# Mutating a nanobody against the heme-degrading monooxygenase HmoA

The target was the heme-degrading monooxygenase HmoA from Actinomycetes.

Target sequence: MITLVNKVTVTGDLAEFERAHSAVAEFMRVQPGARRFQLLRSAEDPTVFVEVAEWESRDHHARALAAPGFYERAGVMRSLAEFERAMYDVVRTEEPSSGA

Starting nanobody, numbered sequentially along the chain: QVQLQESGGGLVQAGGSLRLSCAASGGISDIEMMAWFRQAPGKAREFAAGIKVESGSTDYEDSVKGRFTISRDNAKNTMYLQMNSLKPEDTAVYYCAAWVTRRLPGTGFTKMRWYWGKGTQVTVSS

This is the structural model for those sequences.
Amino acid sequence: MITLVNKVTVTGDLAEFERAHSAVAEFMRVQPGARRFQLLRSAEDPTVFVEVAEWESRDHHARALAAPGFYERAGVMRSLAEFERAMYDVVRTEEPSSGA
Amino acid sequence: QVQLQESGGGLVQAGGSLRLSCAASGGISDIEMMAWFRQAPGKAREFAAGIKVESGSTDYEDSVKGRFTISRDNAKNTMYLQMNSLKPEDTAVYYCAAWVTRRLPGTGFTKMRWYWGKGTQVTVSS
Repeated sequence: MITLVNKVTVTGDLAEFERAHSAVAEFMRVQPGARRFQLLRSAEDPTVFVEVAEWESRDHHARALAAPGFYERAGVMRSLAEFERAMYDVVRTEEPSSGA
Repeated sequence: QVQLQESGGGLVQAGGSLRLSCAASGGISDIEMMAWFRQAPGKAREFAAGIKVESGSTDYEDSVKGRFTISRDNAKNTMYLQMNSLKPEDTAVYYCAAWVTRRLPGTGFTKMRWYWGKGTQVTVSS
């Protein structure tokens, strides 16, 4: 289990970025090993987002990037923003208590 | 910093051919992929063709498949787009782009972005 943290700074039109990101997310969430994706927007700067993406493994993520159709979708999104990415192994997950 | 210089654009009659070139310099070891995008008047910029530097794998937008061929000369750090059977609908500004990935020392993050050329005009007359 790995988590990608991807800081996104939108340099183009925000509405276009959101549509392009949605198309990439739809493509990616059906790929083998895809788990949960979240797109967070900065409360202080509307052009800054953080994507948190969970994958079963680094290999699953790498295969998804190589899948046919990825570059067509990602190319549009990538033309609208800059990215800073880091990859993390999940050390621990804490769930809230049931019946609180 | 990566710099990109396009050449080879111009005016051509429908059915004709053009070859675009893009020379890359500065920071070229960080280039993962090169691509051609195009932007017709009044339209959004679109991906036309791409090539991965390491593997040589190519990808094409459906409307140009079979007519356009992307290639790269690693020794010259130059990418080419051979455009055959040109149509008036191919009229656009063509942009060379390089997808650059670079680790940020001491942070654990990798920065990724397109670097863009200035573009070259292709006009296909009927």

All structures and outcomes described here came from computational predictions, not from experiments.

## 1. p.Asp59Trp/p.Arg113Lys

The first candidate combined p.Asp59Trp in CDR2 with p.Arg113Lys in CDR3, and the pair was predicted to be beneficial. Asp59 had only grazed Tyr71 and Glu72 on a target helix, whereas tryptophan rested against Tyr71. Lys113 kept the salt bridge that arginine had made with target Glu82. In the binder's framework, Phe37 gained contact with target Ser79, and Asp62 no longer sat near the like charge of Glu72.

Replacing an acid with an aromatic ring beside a tyrosine and a glutamate made chemical sense, but neither mutation was tried alone, so the credit was shared. Both were carried forward in the running best.

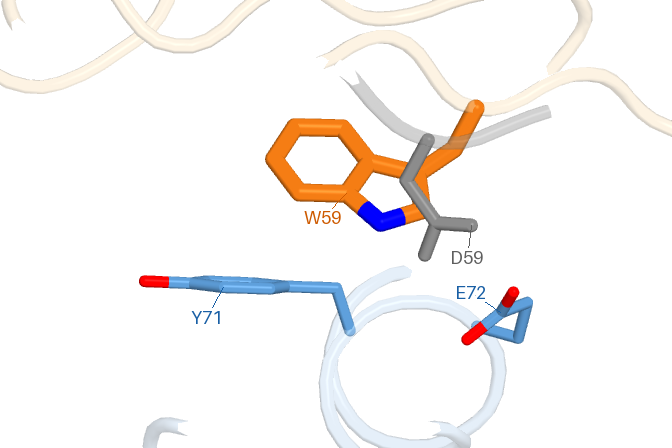
Position 59 in p.Asp59Trp beside target Tyr71 and Glu72, with the old side chain in gray, the new one in orange and target residues in blue. Throughout, dashed lines are the polar contacts of just the one model drawn; the text counts only contacts that most of the models share.

## 2. p.Met34Glu

In CDR1, p.Met34Glu was predicted to be neutral. Neither methionine nor glutamate made lasting contact with the target, so the new charge had no partner there. Elsewhere, binder Phe47 met target Glu72, while Phe37 lost Ser79. The running best was unchanged.

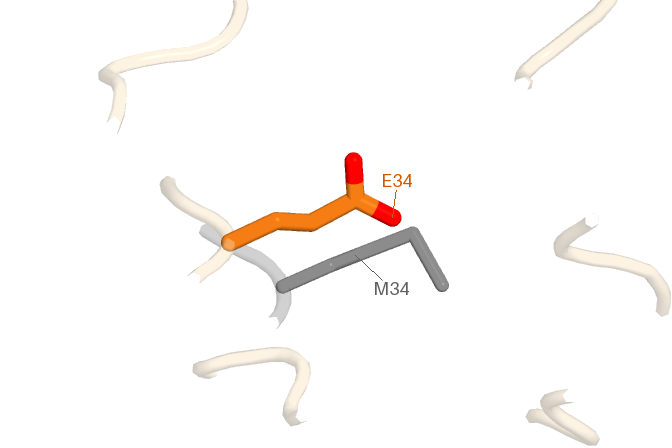
The p.Met34Glu site, with no target residue near enough to be drawn.

## 3. p.Trp99Asp/p.Gly108Met

Two CDR3 mutations, p.Trp99Asp/p.Gly108Met, together came out behind in the prediction. Trp99 had lain against both Arg78 on the target helix and Phe83 on a target strand. Aspartate formed a salt bridge with Arg78 but gave up Phe83. Met108, like the glycine before it, only skimmed target Arg85 and Ala86, and binder Trp114 gained contact with Gly75.

A salt bridge may have been poor compensation for a broad aromatic surface, although this candidate could not separate the two mutations. Both were dropped.

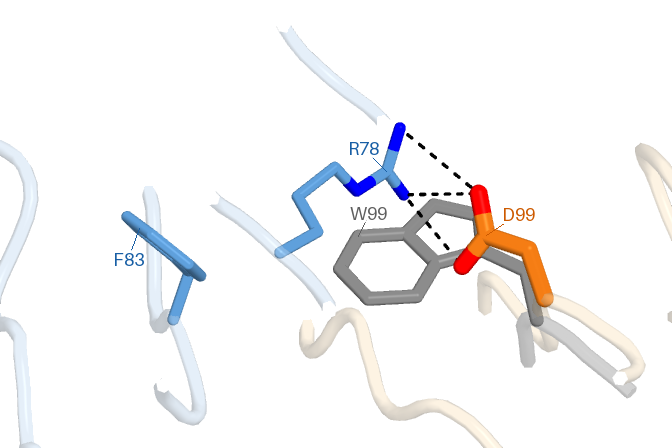
The p.Trp99Asp mutation with target Arg78 and Phe83.

## 4. p.Phe109Trp

Enlarging a CDR3 ring with p.Phe109Trp was predicted to be tolerated, with no net gain. Phe109 had covered the target strand at Glu84, Arg85 and Ala86. Tryptophan did the same and also reached Val5. However, binder Leu104 lost contact with Glu84, and Lys111 lost its salt bridge to Glu82, which may have offset the extra reach. Phenylalanine stayed.

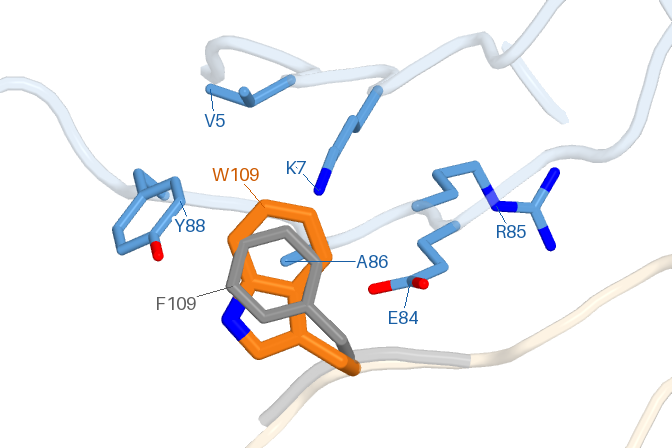
The p.Phe109Trp mutation among target Val5, Lys7, Glu84, Arg85, Ala86 and Tyr88.

## 5. p.Met33Ser

The CDR1 mutation p.Met33Ser left the prediction about level with the running best. Met33 had leaned on target Tyr71, and the shorter, polar serine had no steady contact with the target. The methionine contact therefore seemed dispensable, perhaps because binder Trp59 also engaged Tyr71. This candidate was not adopted.

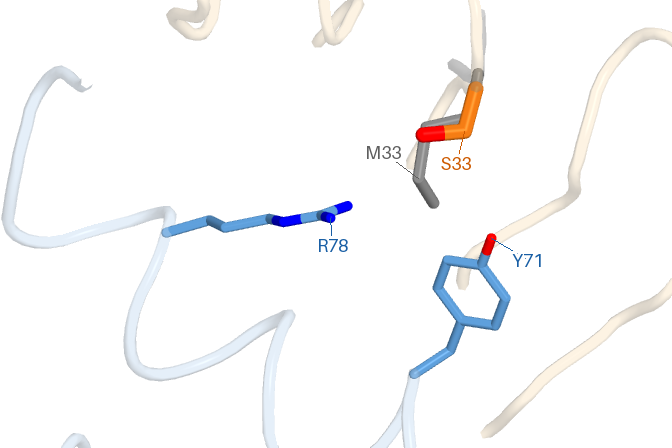
The p.Met33Ser mutation near target Tyr71 and Arg78.

## 6. p.Met33Ala

At the same position, p.Met33Ala was predicted to be neutral. Alanine also gave up the contact with target Tyr71. With or without a hydroxyl, a small residue did about as well as methionine, suggesting that little depended on this side chain touching the target. The running best kept Met33.

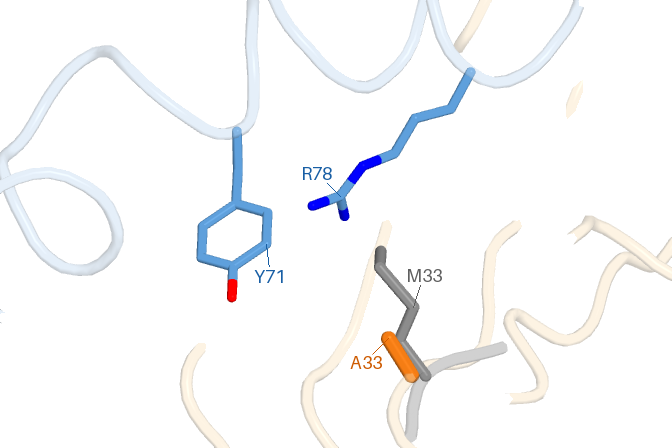
The p.Met33Ala mutation near target Tyr71 and Arg78.

## 7. p.Glu32Gln

Removing a CDR1 charge with p.Glu32Gln was expected neither to help nor to hurt. Glu32 had only brushed target Tyr71, and glutamine, similar in size but uncharged, made no persistent contact. The position appeared too peripheral for this change to matter, and glutamate was retained.

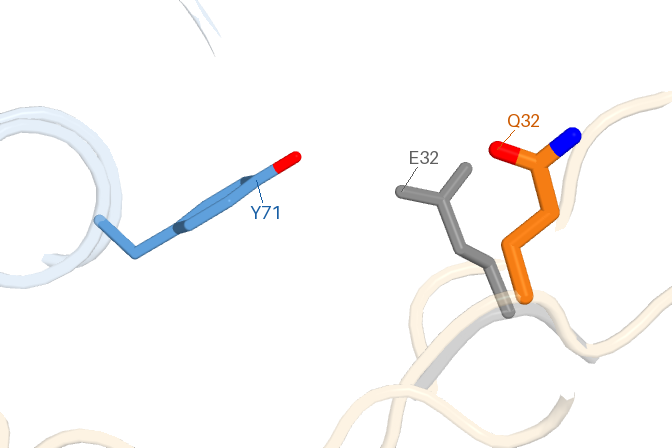
The p.Glu32Gln mutation beside target Tyr71.

## 8. p.Met33Ala/p.Lys52Leu

Pairing p.Met33Ala in CDR1 with p.Lys52Leu in CDR2 was predicted to be tolerated, though no better than the running best. Ala33 again lost target Tyr71. Leu52 settled against that ring, which Lys52 had only lightly touched in the running best.

Leucine's nonpolar side chain suited an aromatic neighbor, but since alanine alone had been neutral, the new contact appeared to add little. Neither mutation was kept.

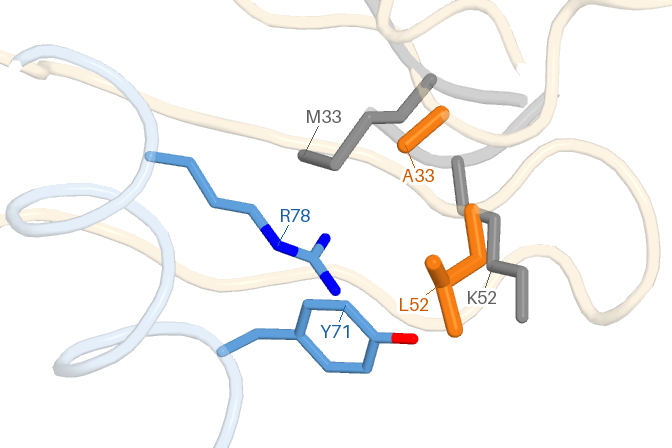
The p.Met33Ala/p.Lys52Leu pair with target Tyr71 and Arg78.

## 9. p.Trp99Tyr

Exchanging one aromatic residue for another in CDR3, p.Trp99Tyr was predicted to be deleterious. Tyrosine stayed against target Arg78 and added a hydrogen bond to it, but no longer contacted Phe83. Tryptophan's larger, fused ring system probably mattered because it could span both residues, and a polar bond to the arginine did not make up for that. Trp99 remained.

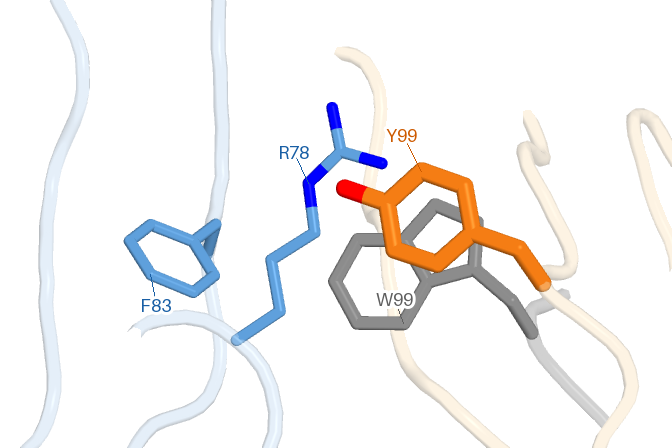
The p.Trp99Tyr mutation with target Arg78 and Phe83.

## 10. p.Trp99Leu/p.Lys111Gly

The CDR3 combination p.Trp99Leu/p.Lys111Gly was expected to hurt. Leu99 hardly reached target Arg78 and lost Phe83. Lys111 had lain along target Glu84 and formed salt bridges with it and Glu82, while glycine had only glancing contact with Phe83 and Glu84.

New contacts from binder Phe47 to Glu72 and from Phe109 to Val5 did not rescue the candidate. It had lost both aromatic surface and charge pairing, and the cost could not be divided between them. It was set aside.

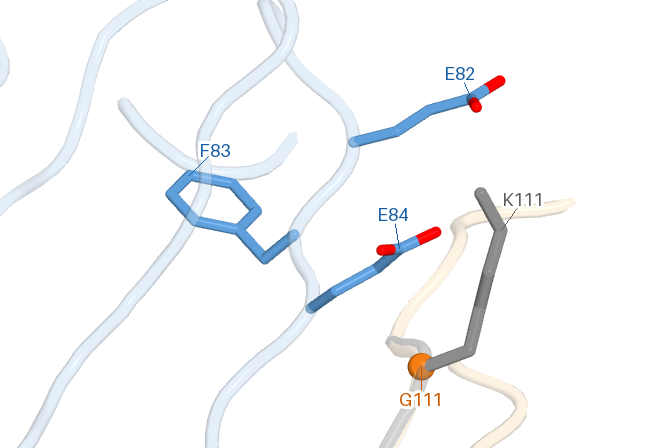
The p.Lys111Gly mutation beside target Glu82, Phe83 and Glu84.

## 11. p.Trp114Tyr

Near the end of CDR3, p.Trp114Tyr came out ahead in the prediction. Trp114 had rested on target Arg78, and tyrosine kept that contact while adding Ser79. Both rings offered a flat face suited to an arginine side chain, but the smaller one may have fitted this part of the helix more closely. Tyr114 joined Trp59 and Lys113 in the running best.

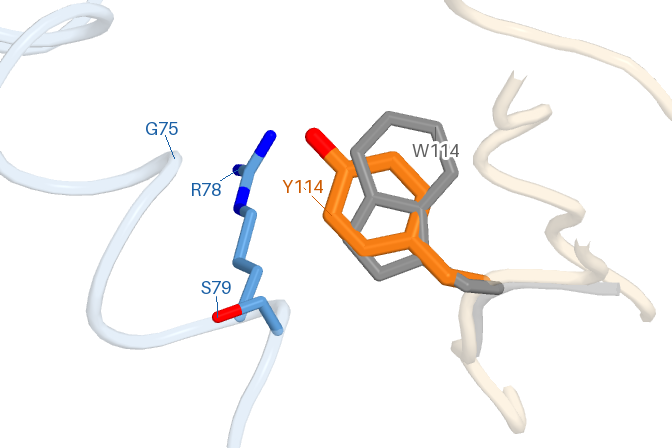
The p.Trp114Tyr mutation with target Gly75, Arg78 and Ser79.

## 12. p.Met33Ser

Tried again with Tyr114 in place, p.Met33Ser was predicted to be advantageous. As before, serine gave up methionine's contact with target Tyr71 and made no stable replacement, so the contacts did not explain the gain.

The same mutation had been neutral in candidate 5. Its effect may have depended on the surrounding sequence, or partly reflected variation between predictions. Ser33 was carried forward.

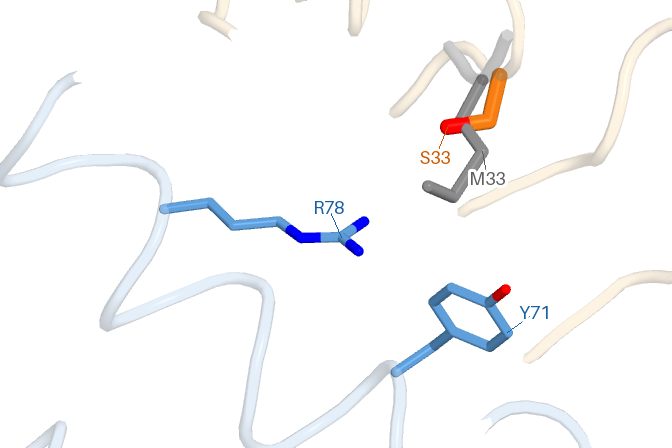
The p.Met33Ser mutation near target Tyr71 and Arg78.

## 13. p.Phe109Tyr

Adding a hydroxyl in CDR3 with p.Phe109Tyr was predicted to be neutral. Tyrosine preserved the ring's contacts with target Glu84, Arg85 and Ala86 and formed a hydrogen bond to Tyr88. Such a bond can bring little net benefit when both partners could otherwise bond to water, which may have been the case here. The running best kept Phe109.

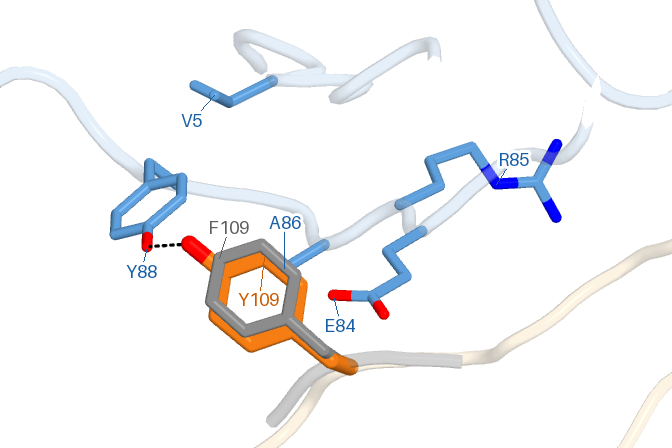
The p.Phe109Tyr mutation among target Val5, Glu84, Arg85, Ala86 and Tyr88.

## 14. p.Met34Glu

On the updated running best, p.Met34Glu came out neither ahead nor behind in the prediction. This CDR1 position still had no steady target contact with either side chain. Binder Trp59 gained a hydrogen bond to the backbone of target Tyr71, without an evident overall benefit. The mutation was left out.

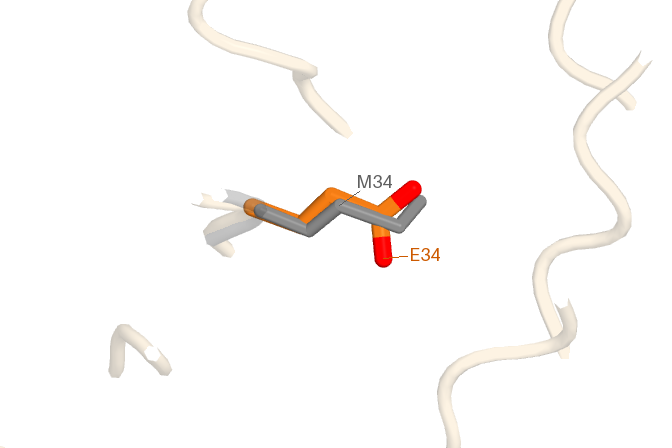
The p.Met34Glu site, with no target residue within drawing range.

## 15. p.Trp99Leu

On its own, p.Trp99Leu in CDR3 was predicted to be damaging. Leucine contacted target Arg78 but not Phe83, and binder Met112 traded its contact with Arg85 for one with Arg78.

Every replacement tried at position 99, whether acidic, aromatic or aliphatic, had lost Phe83, and each of those candidates had fallen behind. That pattern suggested that the position needed tryptophan's breadth as well as a nonpolar surface. Trp99 was retained.

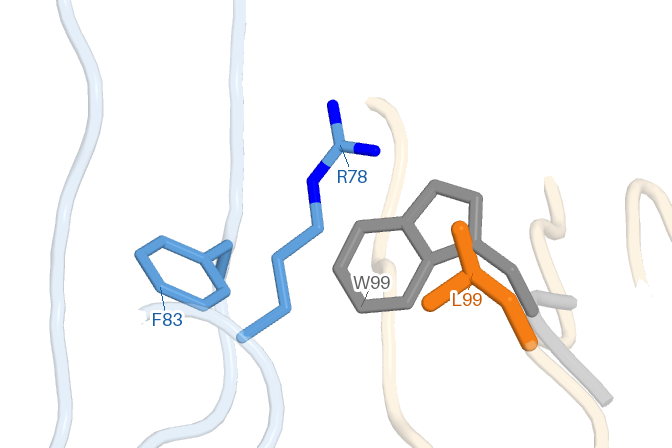
The p.Trp99Leu mutation with target Arg78 and Phe83.

## 16. p.Leu104Trp

Adding bulk to CDR3 with p.Leu104Trp was predicted to be deleterious. Leu104 had been only marginally in touch with target Glu84, and tryptophan found no steady contact at all. Meanwhile, binder Phe109 lost Glu84 and Arg85, and Lys52 lost Tyr71. The large ring may have disturbed how the loop sat on the target, weakening other contacts while supplying none. Leucine stayed.

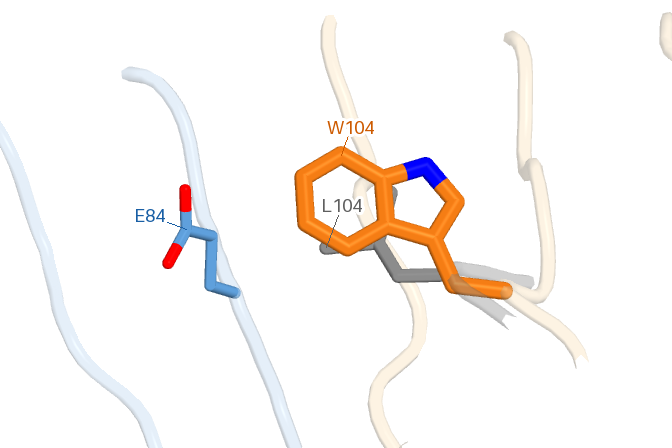
The p.Leu104Trp mutation near target Glu84.

## 17. p.Tyr114Glu

The CDR3 mutation p.Tyr114Glu came out far behind in the prediction. Tyr114 had covered target Arg78 and Ser79, but with glutamate the nanobody could not be placed on the target with confidence, so no new contacts could be described.

An acid might have seemed a natural partner for Arg78. The result instead suggested a need for the aromatic surface that tryptophan and tyrosine had both supplied, whether to meet the helix or to support the loop. The candidate was discarded.

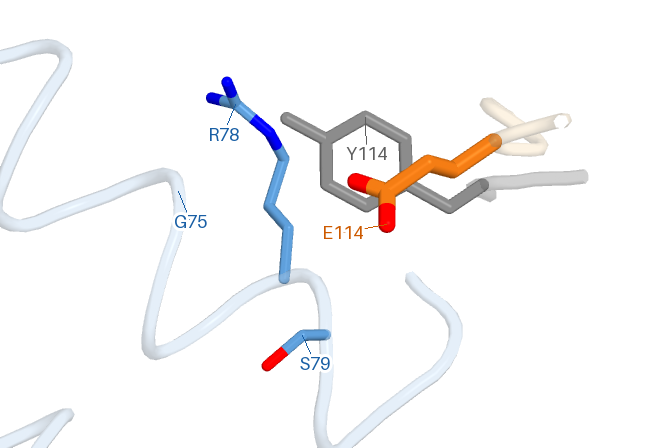
The p.Tyr114Glu mutation with target Gly75, Arg78 and Ser79.

## 18. p.Met34Glu/p.Phe109Trp

Combining p.Met34Glu in CDR1 with p.Phe109Trp in CDR3 was predicted to be neutral, as each had been separately. Glu34, like methionine, made no lasting target contact. Trp109 again added target Val5 to the contacts with Glu84, Arg85 and Ala86. This time no contacts were lost elsewhere, suggesting that reaching Val5 was simply worth little. Neither mutation was adopted.

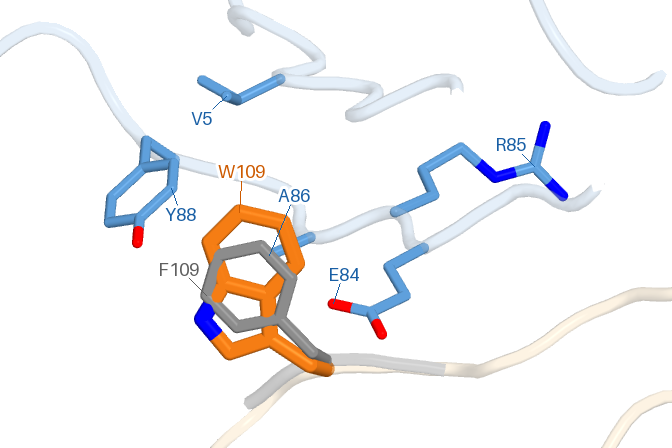
The p.Phe109Trp mutation among target Val5, Glu84, Arg85, Ala86 and Tyr88.

## The best design and what HmoA wants from a binder

The best design was candidate 12, carrying p.Met33Ser/p.Asp59Trp/p.Arg113Lys/p.Trp114Tyr. It came out far ahead of the starting nanobody in the prediction, and its interface was modelled with confidence.

Final sequence: QVQLQESGGGLVQAGGSLRLSCAASGGISDIESMAWFRQAPGKAREFAAGIKVESGSTWYEDSVKGRFTISRDNAKNTMYLQMNSLKPEDTAVYYCAAWVTRRLPGTGFTKMKYYWGKGTQVTVSS

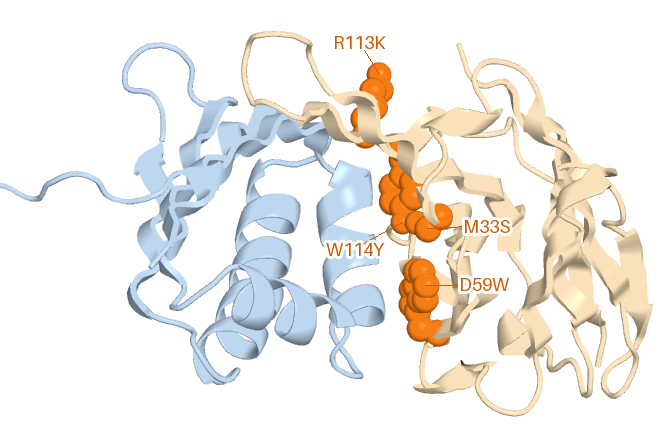
The whole final complex, with the target in pale blue, the binder in pale orange and the side chains that differ from the start as orange spheres.

The predictions favored aromatic side chains along the target helix. The clearest preferences were for binder Trp99, spanning Arg78 and the strand residue Phe83, and Tyr114, covering Arg78 and Ser79. Trp59, which arrived together with Lys113, lay against Tyr71 and Glu72, and Lys52 hydrogen-bonded to Tyr71. Framework rings completed this surface, with Phe37 at Gly75 and Ser79, Phe47 at Glu72 and Trp116 at Ser79.

Along the target strand, the modelled interface relied on backbone hydrogen bonds from binder Thr110 to Arg85 and from Met112 to Phe83, though neither binder position was varied. Basic side chains suited the strand's glutamates, with Lys113 paired to Glu82 and Lys111 lying against Glu84. Phenylalanine, tyrosine and tryptophan served about equally at position 109. Binder positions 32 to 34 tolerated the changes tried, with serine favored at 33 only in the later background.

The predictions argued against shrinking Trp99, putting tryptophan at 104 and, most strongly, replacing the ring at 114 with glutamate. Around target Arg78, they favored keeping aromatic coverage over trading it for a hydrogen bond or an opposite charge.